The starting design was a 120-residue nanobody (VHH) set against a largely helical face of its target, a nucleic acid-binding protein from Halobacteria. Every structure and binding outcome described here was computed, and nothing was measured.

Target sequence: MPTAVVTDTGPIIHLAEADALSLLSVFDEIHIPDAVLGELEAGTVPTGVDDLDAEIREVTSTEDPYPDLDPGETAALRLAERTETILLTDDLDARTVAADRGVEVHGSIGVVLYAYSNDRLDSDDAKTLLQALHRDTTLYLAKPLLNHAIRLVEQDESGW

Starting design: EVQLVESGGGLVQAGGSLRLSCAASGFTISSNTLDWYRQAPGKQRVVVASIDDEGDTEYSNSVKGRFTISRDNAKNTVYLQMNSLKPEDTAVYYCAAVKLSPGFGQYDYWGQGTQVTVSS

Predicted complex (target, then binder):
């Protein structure tokens, strides 16, 4: 089955800050809600967004059932829920709502681990990117979770 | 059925202590990073303590030195010892378990929360 994802603004920004936006190409389909594109355009659009083979999706809503989420997060969650597609978000509130509604949700760490598992990254590159997400981006990432992710990659490379 | 159930919250005077527990069922915590979050009235949920599968910890600056996270894998339970409590510690406290796995892995499990109220 092709792997499709819907992403909000967070993973795009955080992966771009780690110089790894192209990792999103590990997914067969990338869907970006128009509200998310608008949020990116309101700031500085990260280099490489135009190079993604992503589909911009219009998400029309006259109701906001998620008052704690911004418009991009709301659009991404609604699209993912309606189409039963994986949601990529780093926002804690969005991840909580997605989990409560049965939407499969992953974040920027998940993208790196997925790319590693699909041979898009070797173990050294995966560990370097995980460290870059912690050190060089606006993503909050607790050191215990970072170290756990690095050990997961290390355990796999040693052939357990 | 996967569940995380917090307990141990309540009303306590400033300077006092509470110990929160979070019991997991339906999965084994031994391969998880475990967190405590809190949500104060009118604020966003924030992490206060984290412990990985090897027992390494990290704390927010607002609780460092006062709170201690620990895990007991044999009891499938994570704890938060909260000492020297202040009124600003008043919040709903949530535990969370994060599982990482090869292939595509960041899975979040959440408890329903327990209220902690610190009176002056």
């Amino acid at each position: 089955m092709p792997t499709a994802v819907v992403t909000d603004t967070g993973p795009i920004i955080h992966l771009a800050e780690a110089d790894a936006l192209s990792l999103l190409s590990v997914f067969d389909e990338i869907h970006i809600p128009d509200a998310v594109l608008g949020e990116l355009e309101a700031g500085t659009v990260p280099t490489g967004v135009d190079d993604l083979d992503a589909e911009i999706r219009e998400v029309t809503s006259t109701e906001d059932p998620y008052p704690d989420l911004d418009p991009g997060e709301t659009a991404a969650l609604r699209l993912a829920e309606r189409t039963e597609t994986i949601l990529l978000t780093d926002d804690l509130d969005a991840r909580t709502v997605a989990a409560d509604r049965g939407v499969e949700v992953h974040g920027s760490i998940g993208v790196v681990l997925y790319a590693y598992s699909n041979d898009r990254l070797d173990s050294d590159d995966a560990k370097t990117l995980l460290q870059a997400l912690h050190r060089d981006t606006t993503l909050y990432l607790a050191k215990p979770l970072l170290n756990h992710a690095i050990r997961l990659v290390e355990q796999d490379e040693s052939g357990w | 059925e996967v569940q995380l159930v917090e307990s141990g919250g309540g009303l306590v005077q400033a300077g006092g202590s509470l110990r929160l527990s979070c019991a997991a069922s339906g999965f084994t915590i031994s391969s998880n990073t475990l967190d405590w979050y809190r949500q104060a009235p009118g604020k966003q949920r924030v992490v206060v303590a984290s412990i990985d599968d090897e027992g390494d910890t990290e704390y927010s600056n607002s609780v460092k030195g006062r709170f201690t996270i620990s895990r007991d894998n044999a009891k499938n339970t994570v704890y938060l010892q909260m000492n020297s409590l202040k009124p600003e510690d008043t919040a709903v406290y949530y535990c969370a378990a994060v599982k990482l796995s090869p292939g595509f892995g960041q899975y979040d499990y959440w408890g329903q929360g327990t209220q902690v109220t610190v009176s002056s």

Residues are numbered sequentially along each chain, not by an antibody scheme. The binder's CDR2 lay against target Pro144, His148 and Arg151, with three acidic side chains paired with the arginine, and Thr33 of CDR1 sat nearby. CDR3 stretched from target Leu145 and Leu152 across to His106 and Arg95. Binder framework residues Tyr37, Arg45 and Trp110 gathered around target Leu92.

Round 1 made the substitution F104G in CDR3, where the phenylalanine had rested against target Phe27, Ile86, His106, Gly110 and Tyr114. The predicted interface was plausibly as stable as before. Glycine only grazed this patch, which suggests that the ring contributed less than its contacts implied. The starting design remained the current lead.

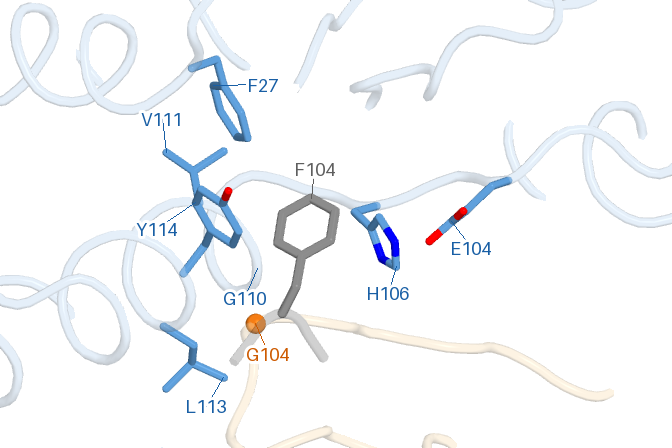
F104G near target His106, Gly110 and Tyr114, with the old side chain in gray, the new residue in orange and target residues in blue. In every panel, a dashed line is a polar contact in that particular model; the text goes by what most predictions agree on, which may be fewer bonds.

Round 2 combined I51F+E58I+L100I. In CDR2, Ile51 had brushed target Pro144, while Glu58 lay against that proline and hydrogen-bonded to the target's Lys143 backbone. Leu100 in CDR3 had contacted target Leu145, His148 and Ala149. Versus the current lead, the variant was predicted to be a far weaker binder and was dropped. It could not be placed reliably on the target. A lost hydrogen bond or poorly fitting side chains may have been responsible, but no single substitution could be blamed.

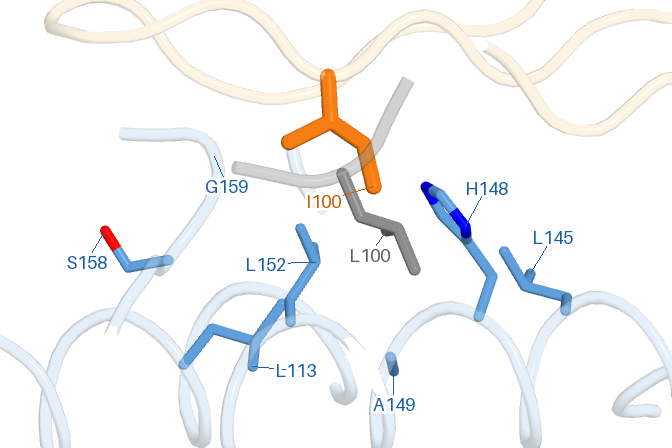
L100I with target Leu113, Leu145, His148, Ala149 and Leu152.

Round 3 tested S101R in CDR3, where the serine had lightly touched target Leu113 and Leu152. With arginine swapped in, the design was expected to bind much like the current lead, which was kept. Arg101 only skimmed target Leu152, and binder Gln106 lost its packing against target Arg95. The added charge apparently found no partner.

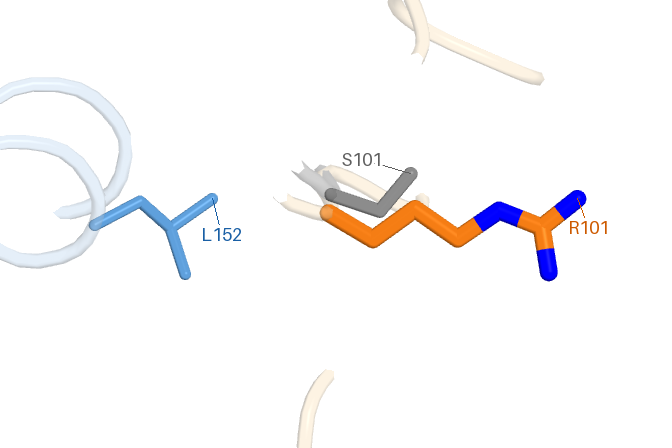
S101R beside target Leu152.

Round 4 made S31T in CDR1, at a serine in marginal contact with target His148. The modelled interface was about as stable as before, and the lead did not change. Threonine made the same faint contact, so its extra methyl group probably had little to pack against.

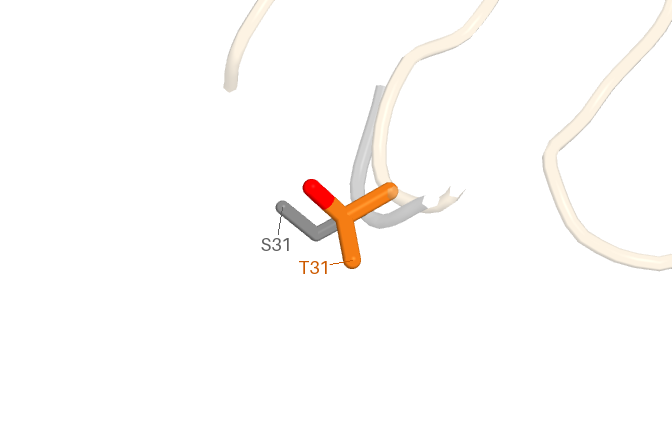
S31T, with no target residue near enough to be drawn.

Round 5 combined D53N+G103Q+F104N. Asp53 in CDR2 had lain against target His148 and formed a salt bridge with Arg151. In CDR3, the Gly103 backbone had hydrogen-bonded to target Ser117, and Phe104 had covered the patch around target His106. Against the current lead, the variant was predicted to be a roughly equal binder and was not retained. Asn53 stayed on His148 and hydrogen-bonded to Arg151, Gln103 lost the bond to Ser117, and Asn104 made a backbone hydrogen bond to His106. The new polar contacts may have offset the losses.

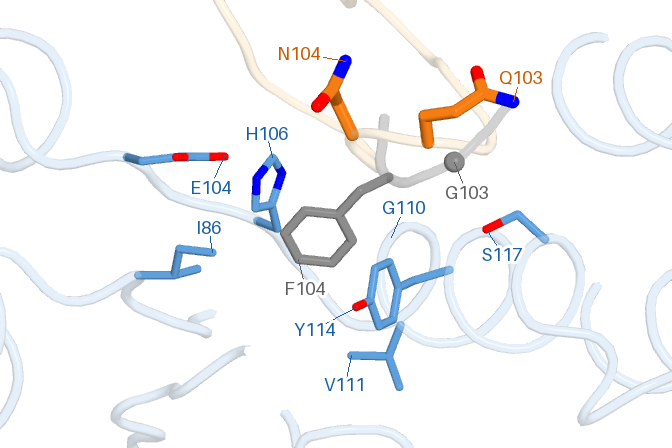
G103Q+F104N with target Ile86, His106, Tyr114 and Ser117.

Round 6 tested D52N in CDR2, where the aspartate had pressed against target Pro144 and formed a salt bridge with Arg151. With asparagine swapped in, the design ended up a stronger predicted binder and became the current lead. Asn52 gave up the salt bridge but kept the packing and added a hydrogen bond to the Pro144 backbone. An amide can donate a hydrogen bond to a backbone carbonyl, whereas a carboxylate cannot, and this likely explains the gain. Elsewhere, binder Arg45 reached target Thr96, and binder Gln106 traded contact with target Arg95 for a hydrogen bond to the target's Gly110 backbone.

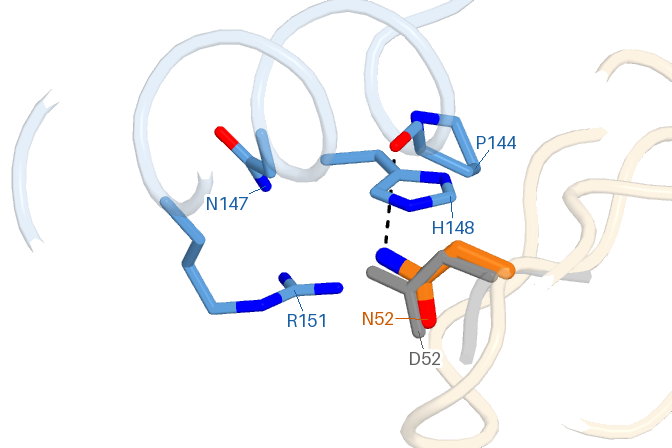
D52N among target Pro144, Asn147, His148 and Arg151.

Round 7 made T33V in CDR1, where the threonine had touched target Leu145 and hydrogen-bonded to His148. The computed interface was plausibly more stable, and T33V joined D52N in the current lead. Val33 packed against both target residues. Valine has nearly the shape of threonine, with a methyl group in place of the hydroxyl, and probably suited the nonpolar surface beside Leu145 better. Binder Asp53 also gained a hydrogen bond to His148, so the histidine still had a polar partner.

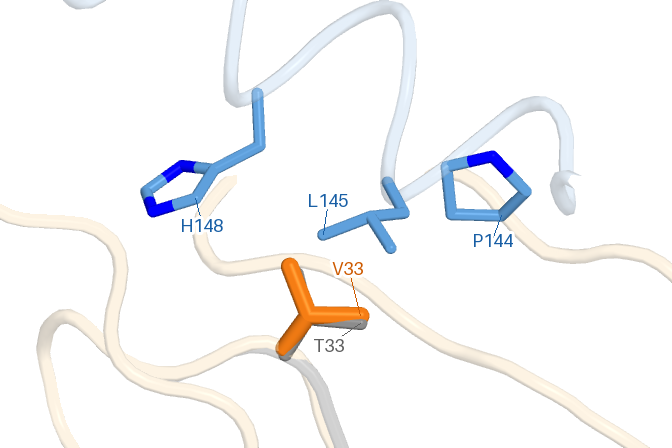
T33V with target Pro144, Leu145 and His148.

Round 8 combined D53Y+P102A+F104H. Binder Asp53 had bonded to target His148 and Arg151. In CDR3, Pro102 had rested on target Trp160, and Phe104 on target Ile86, His106 and Tyr114. Versus the current lead, this variant was predicted to be much the weaker binder and was discarded. No dependable binding arrangement emerged, so there were no new contacts to explain the result. A bulky ring in place of Asp53 is one possible cause, although that change was not tested alone.

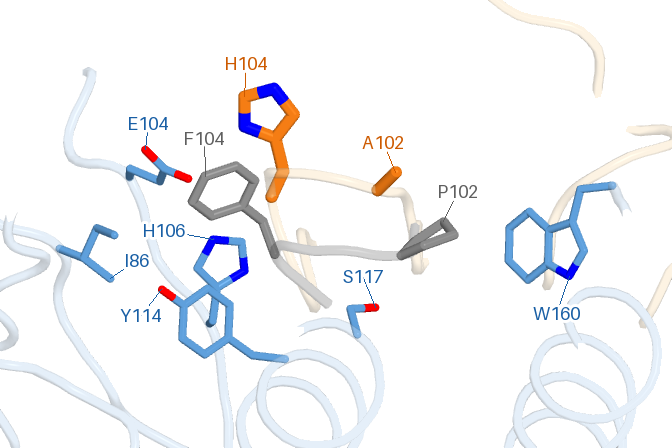
P102A+F104H overlaid on the earlier design's pose, with target Ile86, His106, Tyr114 and Trp160.

Round 9 combined N52I+E54Y+D108H. Binder Asn52 had hydrogen-bonded to the target's Pro144 backbone, while Glu54 in CDR2 and Asp108 in CDR3 had formed salt bridges with target Arg151 and Arg95, respectively. With these swapped in, the design ended up a far weaker binder in the prediction and was set aside. Ile52 contacted Pro144 and His148 without the hydrogen bond, Tyr54 merely leaned on Arg151, and His108 hydrogen-bonded to Arg95. Binder Asp53 also lost its bonds to His148 and Arg151. The combined loss of charge pairs and hydrogen bonds probably outweighed the new packing.

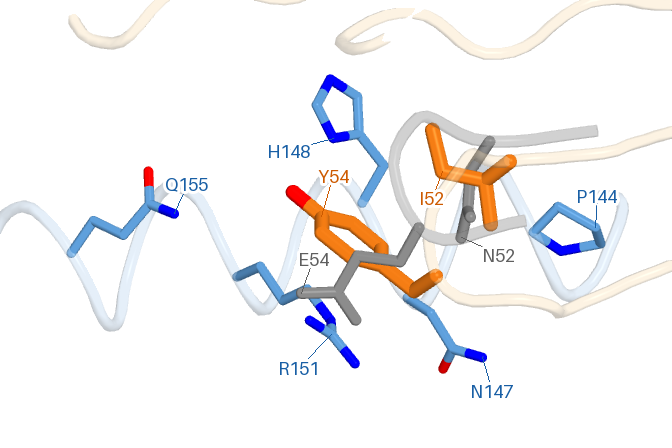
N52I+E54Y with target Pro144, Asn147, His148 and Arg151.

Round 10 tested F104Y. The binder's phenylalanine had contacted target Ile86, His106 and Tyr114, with a backbone hydrogen bond to His106. The predicted interface was plausibly as stable as before, and the current lead stood. Tyr104 kept only the backbone bond, again suggesting that the ring's packing mattered little.

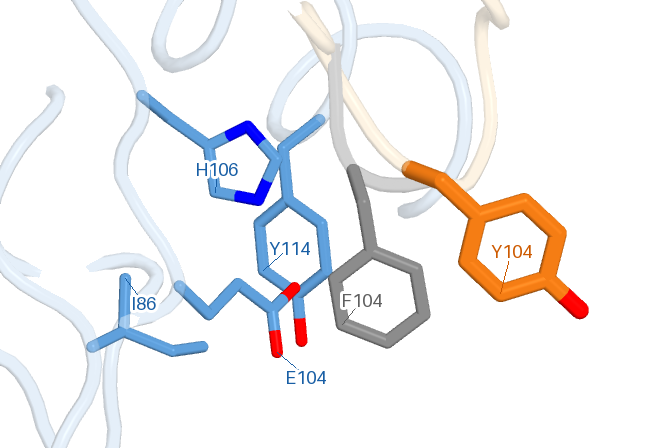
F104Y near target Ile86, His106 and Tyr114.

Round 11 made N52K, replacing the CDR2 amide that sat against target Pro144 and bonded to its backbone. Compared with the current lead, the variant was predicted to be the weaker binder, so asparagine stayed. Lys52 lay against target His148 instead, binder Asp53 lost its hydrogen bond to that histidine, and binder Glu54 lost its salt bridge with target Arg151. Lysine can donate hydrogen bonds, but it was probably too long for this site, and its positive charge may have been unfavorable near the arginine.

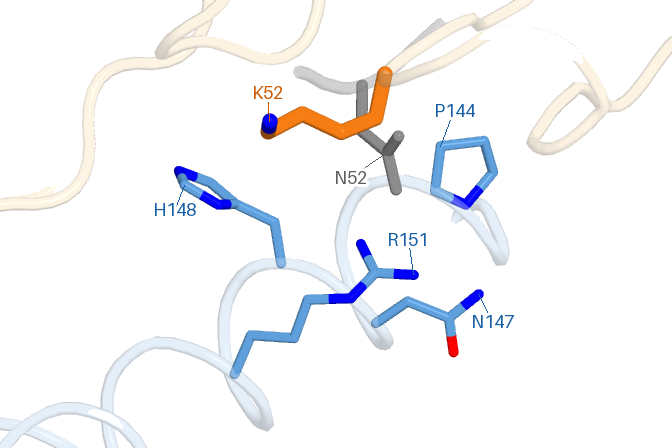
N52K among target Pro144, Asn147, His148 and Arg151.

Round 12 tested F104I, removing the CDR3 ring that lay against target Ile86, His106 and Tyr114. With isoleucine swapped in, the design was expected to bind about as well as the current lead, which was retained. Ile104 lost the packing but preserved the backbone hydrogen bond to His106, a contact that should need no particular side chain.

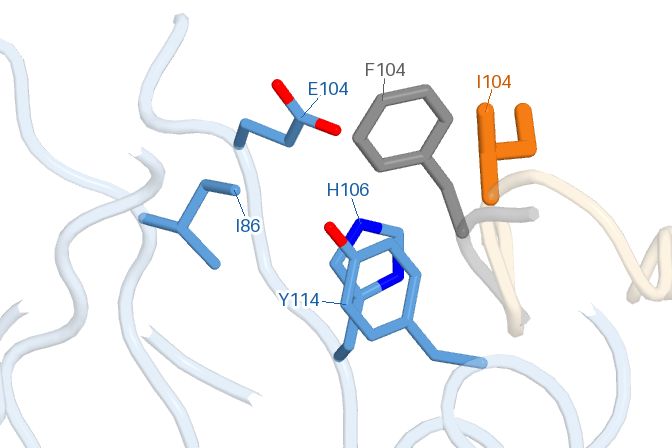
F104I near target Ile86, His106 and Tyr114.

Round 13 combined S50N+D53E+V98F. In CDR2, Ser50 had touched target Pro144, and Asp53 had bonded to target His148 and Arg151. Val98 in CDR3 had packed against target Leu145. The modelled interface was plausibly more stable, and all three substitutions entered the current lead. Asn50 stayed on Pro144, Glu53 kept both bonds and added packing against His148, and Phe98 only brushed target Leu92 and Leu145. Binder Asp56 gained a hydrogen bond to target Asn147, while binder Glu58 lost its bonds to target Tyr140 and Lys143. The longer reach of Glu53 may have helped, but the gain could be assigned only to the set.

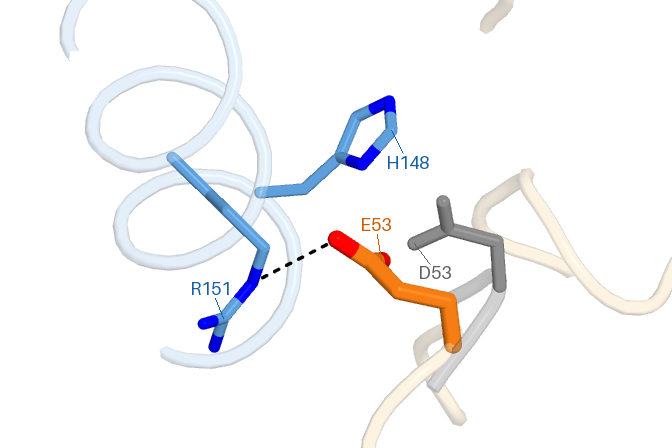
D53E with target His148 and Arg151.

Round 14 made N52D, restoring the starting residue where the binder's asparagine had hydrogen-bonded to the target's Pro144 backbone. Versus the current lead, the variant was computed to be the weaker binder and was not kept. Asp52 regained its salt bridge with target Arg151 but lost the backbone bond, and binder Asp56 lost contact with target Pro144 and Asn147. This mirrored round 6 in a new background and supported the inference that the hydrogen bond was worth more here than another charge pair.

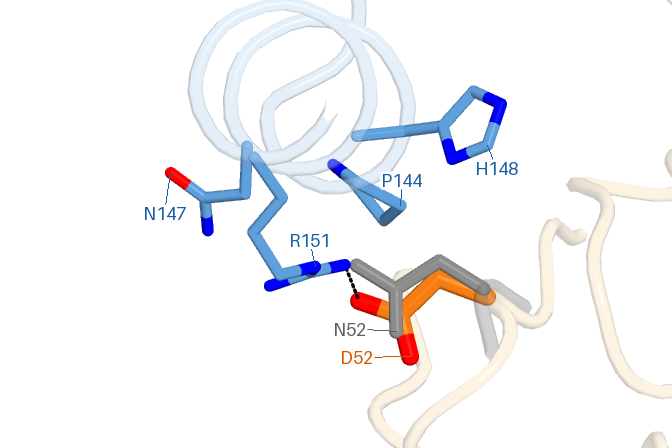
N52D among target Pro144, Asn147, His148 and Arg151.

Round 15 tested P102V in CDR3, where the proline had rested on target Trp160. With valine swapped in, predicted binding was much like that of the current lead, which stayed in place. Val102 contacted target Tyr116, Ser117, Leu152 and Asp156, but binder Gly103 lost its backbone hydrogen bond to Ser117. The gains and losses may have cancelled.

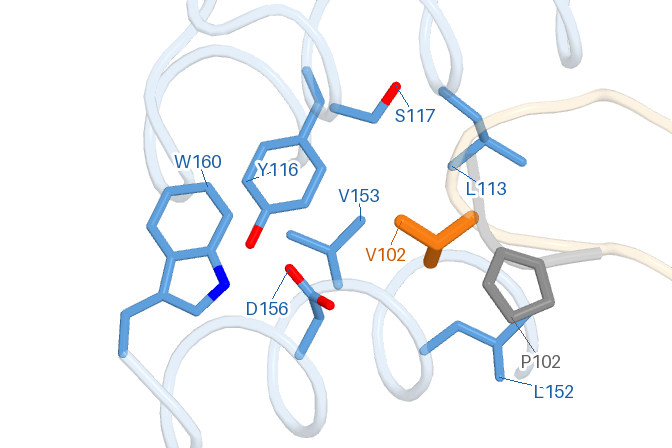
P102V with target Tyr116, Ser117, Leu152, Asp156 and Trp160.

The best design overall was the lead from round 13, carrying T33V+S50N+D52N+D53E+V98F. It was predicted to bind far better than the starting design, and its interface was modelled with confidence.

Final design: EVQLVESGGGLVQAGGSLRLSCAASGFTISSNVLDWYRQAPGKQRVVVANINEEGDTEYSNSVKGRFTISRDNAKNTVYLQMNSLKPEDTAVYYCAAFKLSPGFGQYDYWGQGTQVTVSS

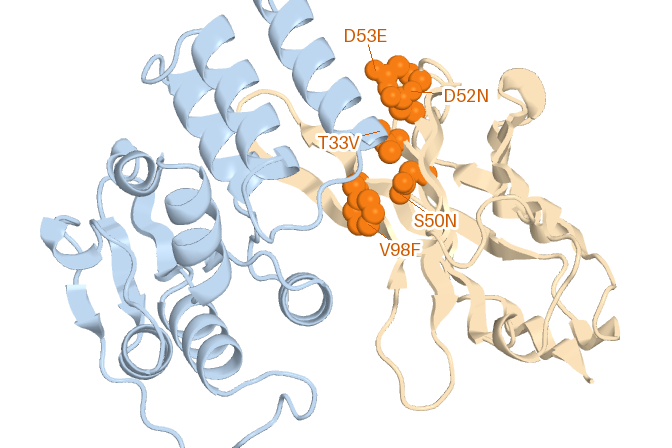
The whole final complex, with the target in pale blue, the binder in pale orange and side chains that differ from the start as orange spheres.

Taken together, the predictions favored a binder closely fitted to the target's helical stretch from Pro144 to Leu152. On the binder, this meant asparagine at position 52 to bond with the Pro144 backbone, and a small nonpolar valine at 33 against Leu145 and His148. The best design also had acidic residues at 53 and 54 facing target Arg151, Leu100 on the helix's nonpolar surface and Asp108 paired with target Arg95. Those positions, like 50 and 98, were varied only in combinations, and the framework contacts with target Leu92 and Tyr140 went untested.

The predictions disfavored aspartate or lysine at binder position 52. The largest predicted losses came from combinations that included replacing an acidic CDR2 residue with an aromatic or nonpolar one. The single substitutions at binder positions 31, 101, 102 and 104 made little difference, even where the original side chain appeared well packed.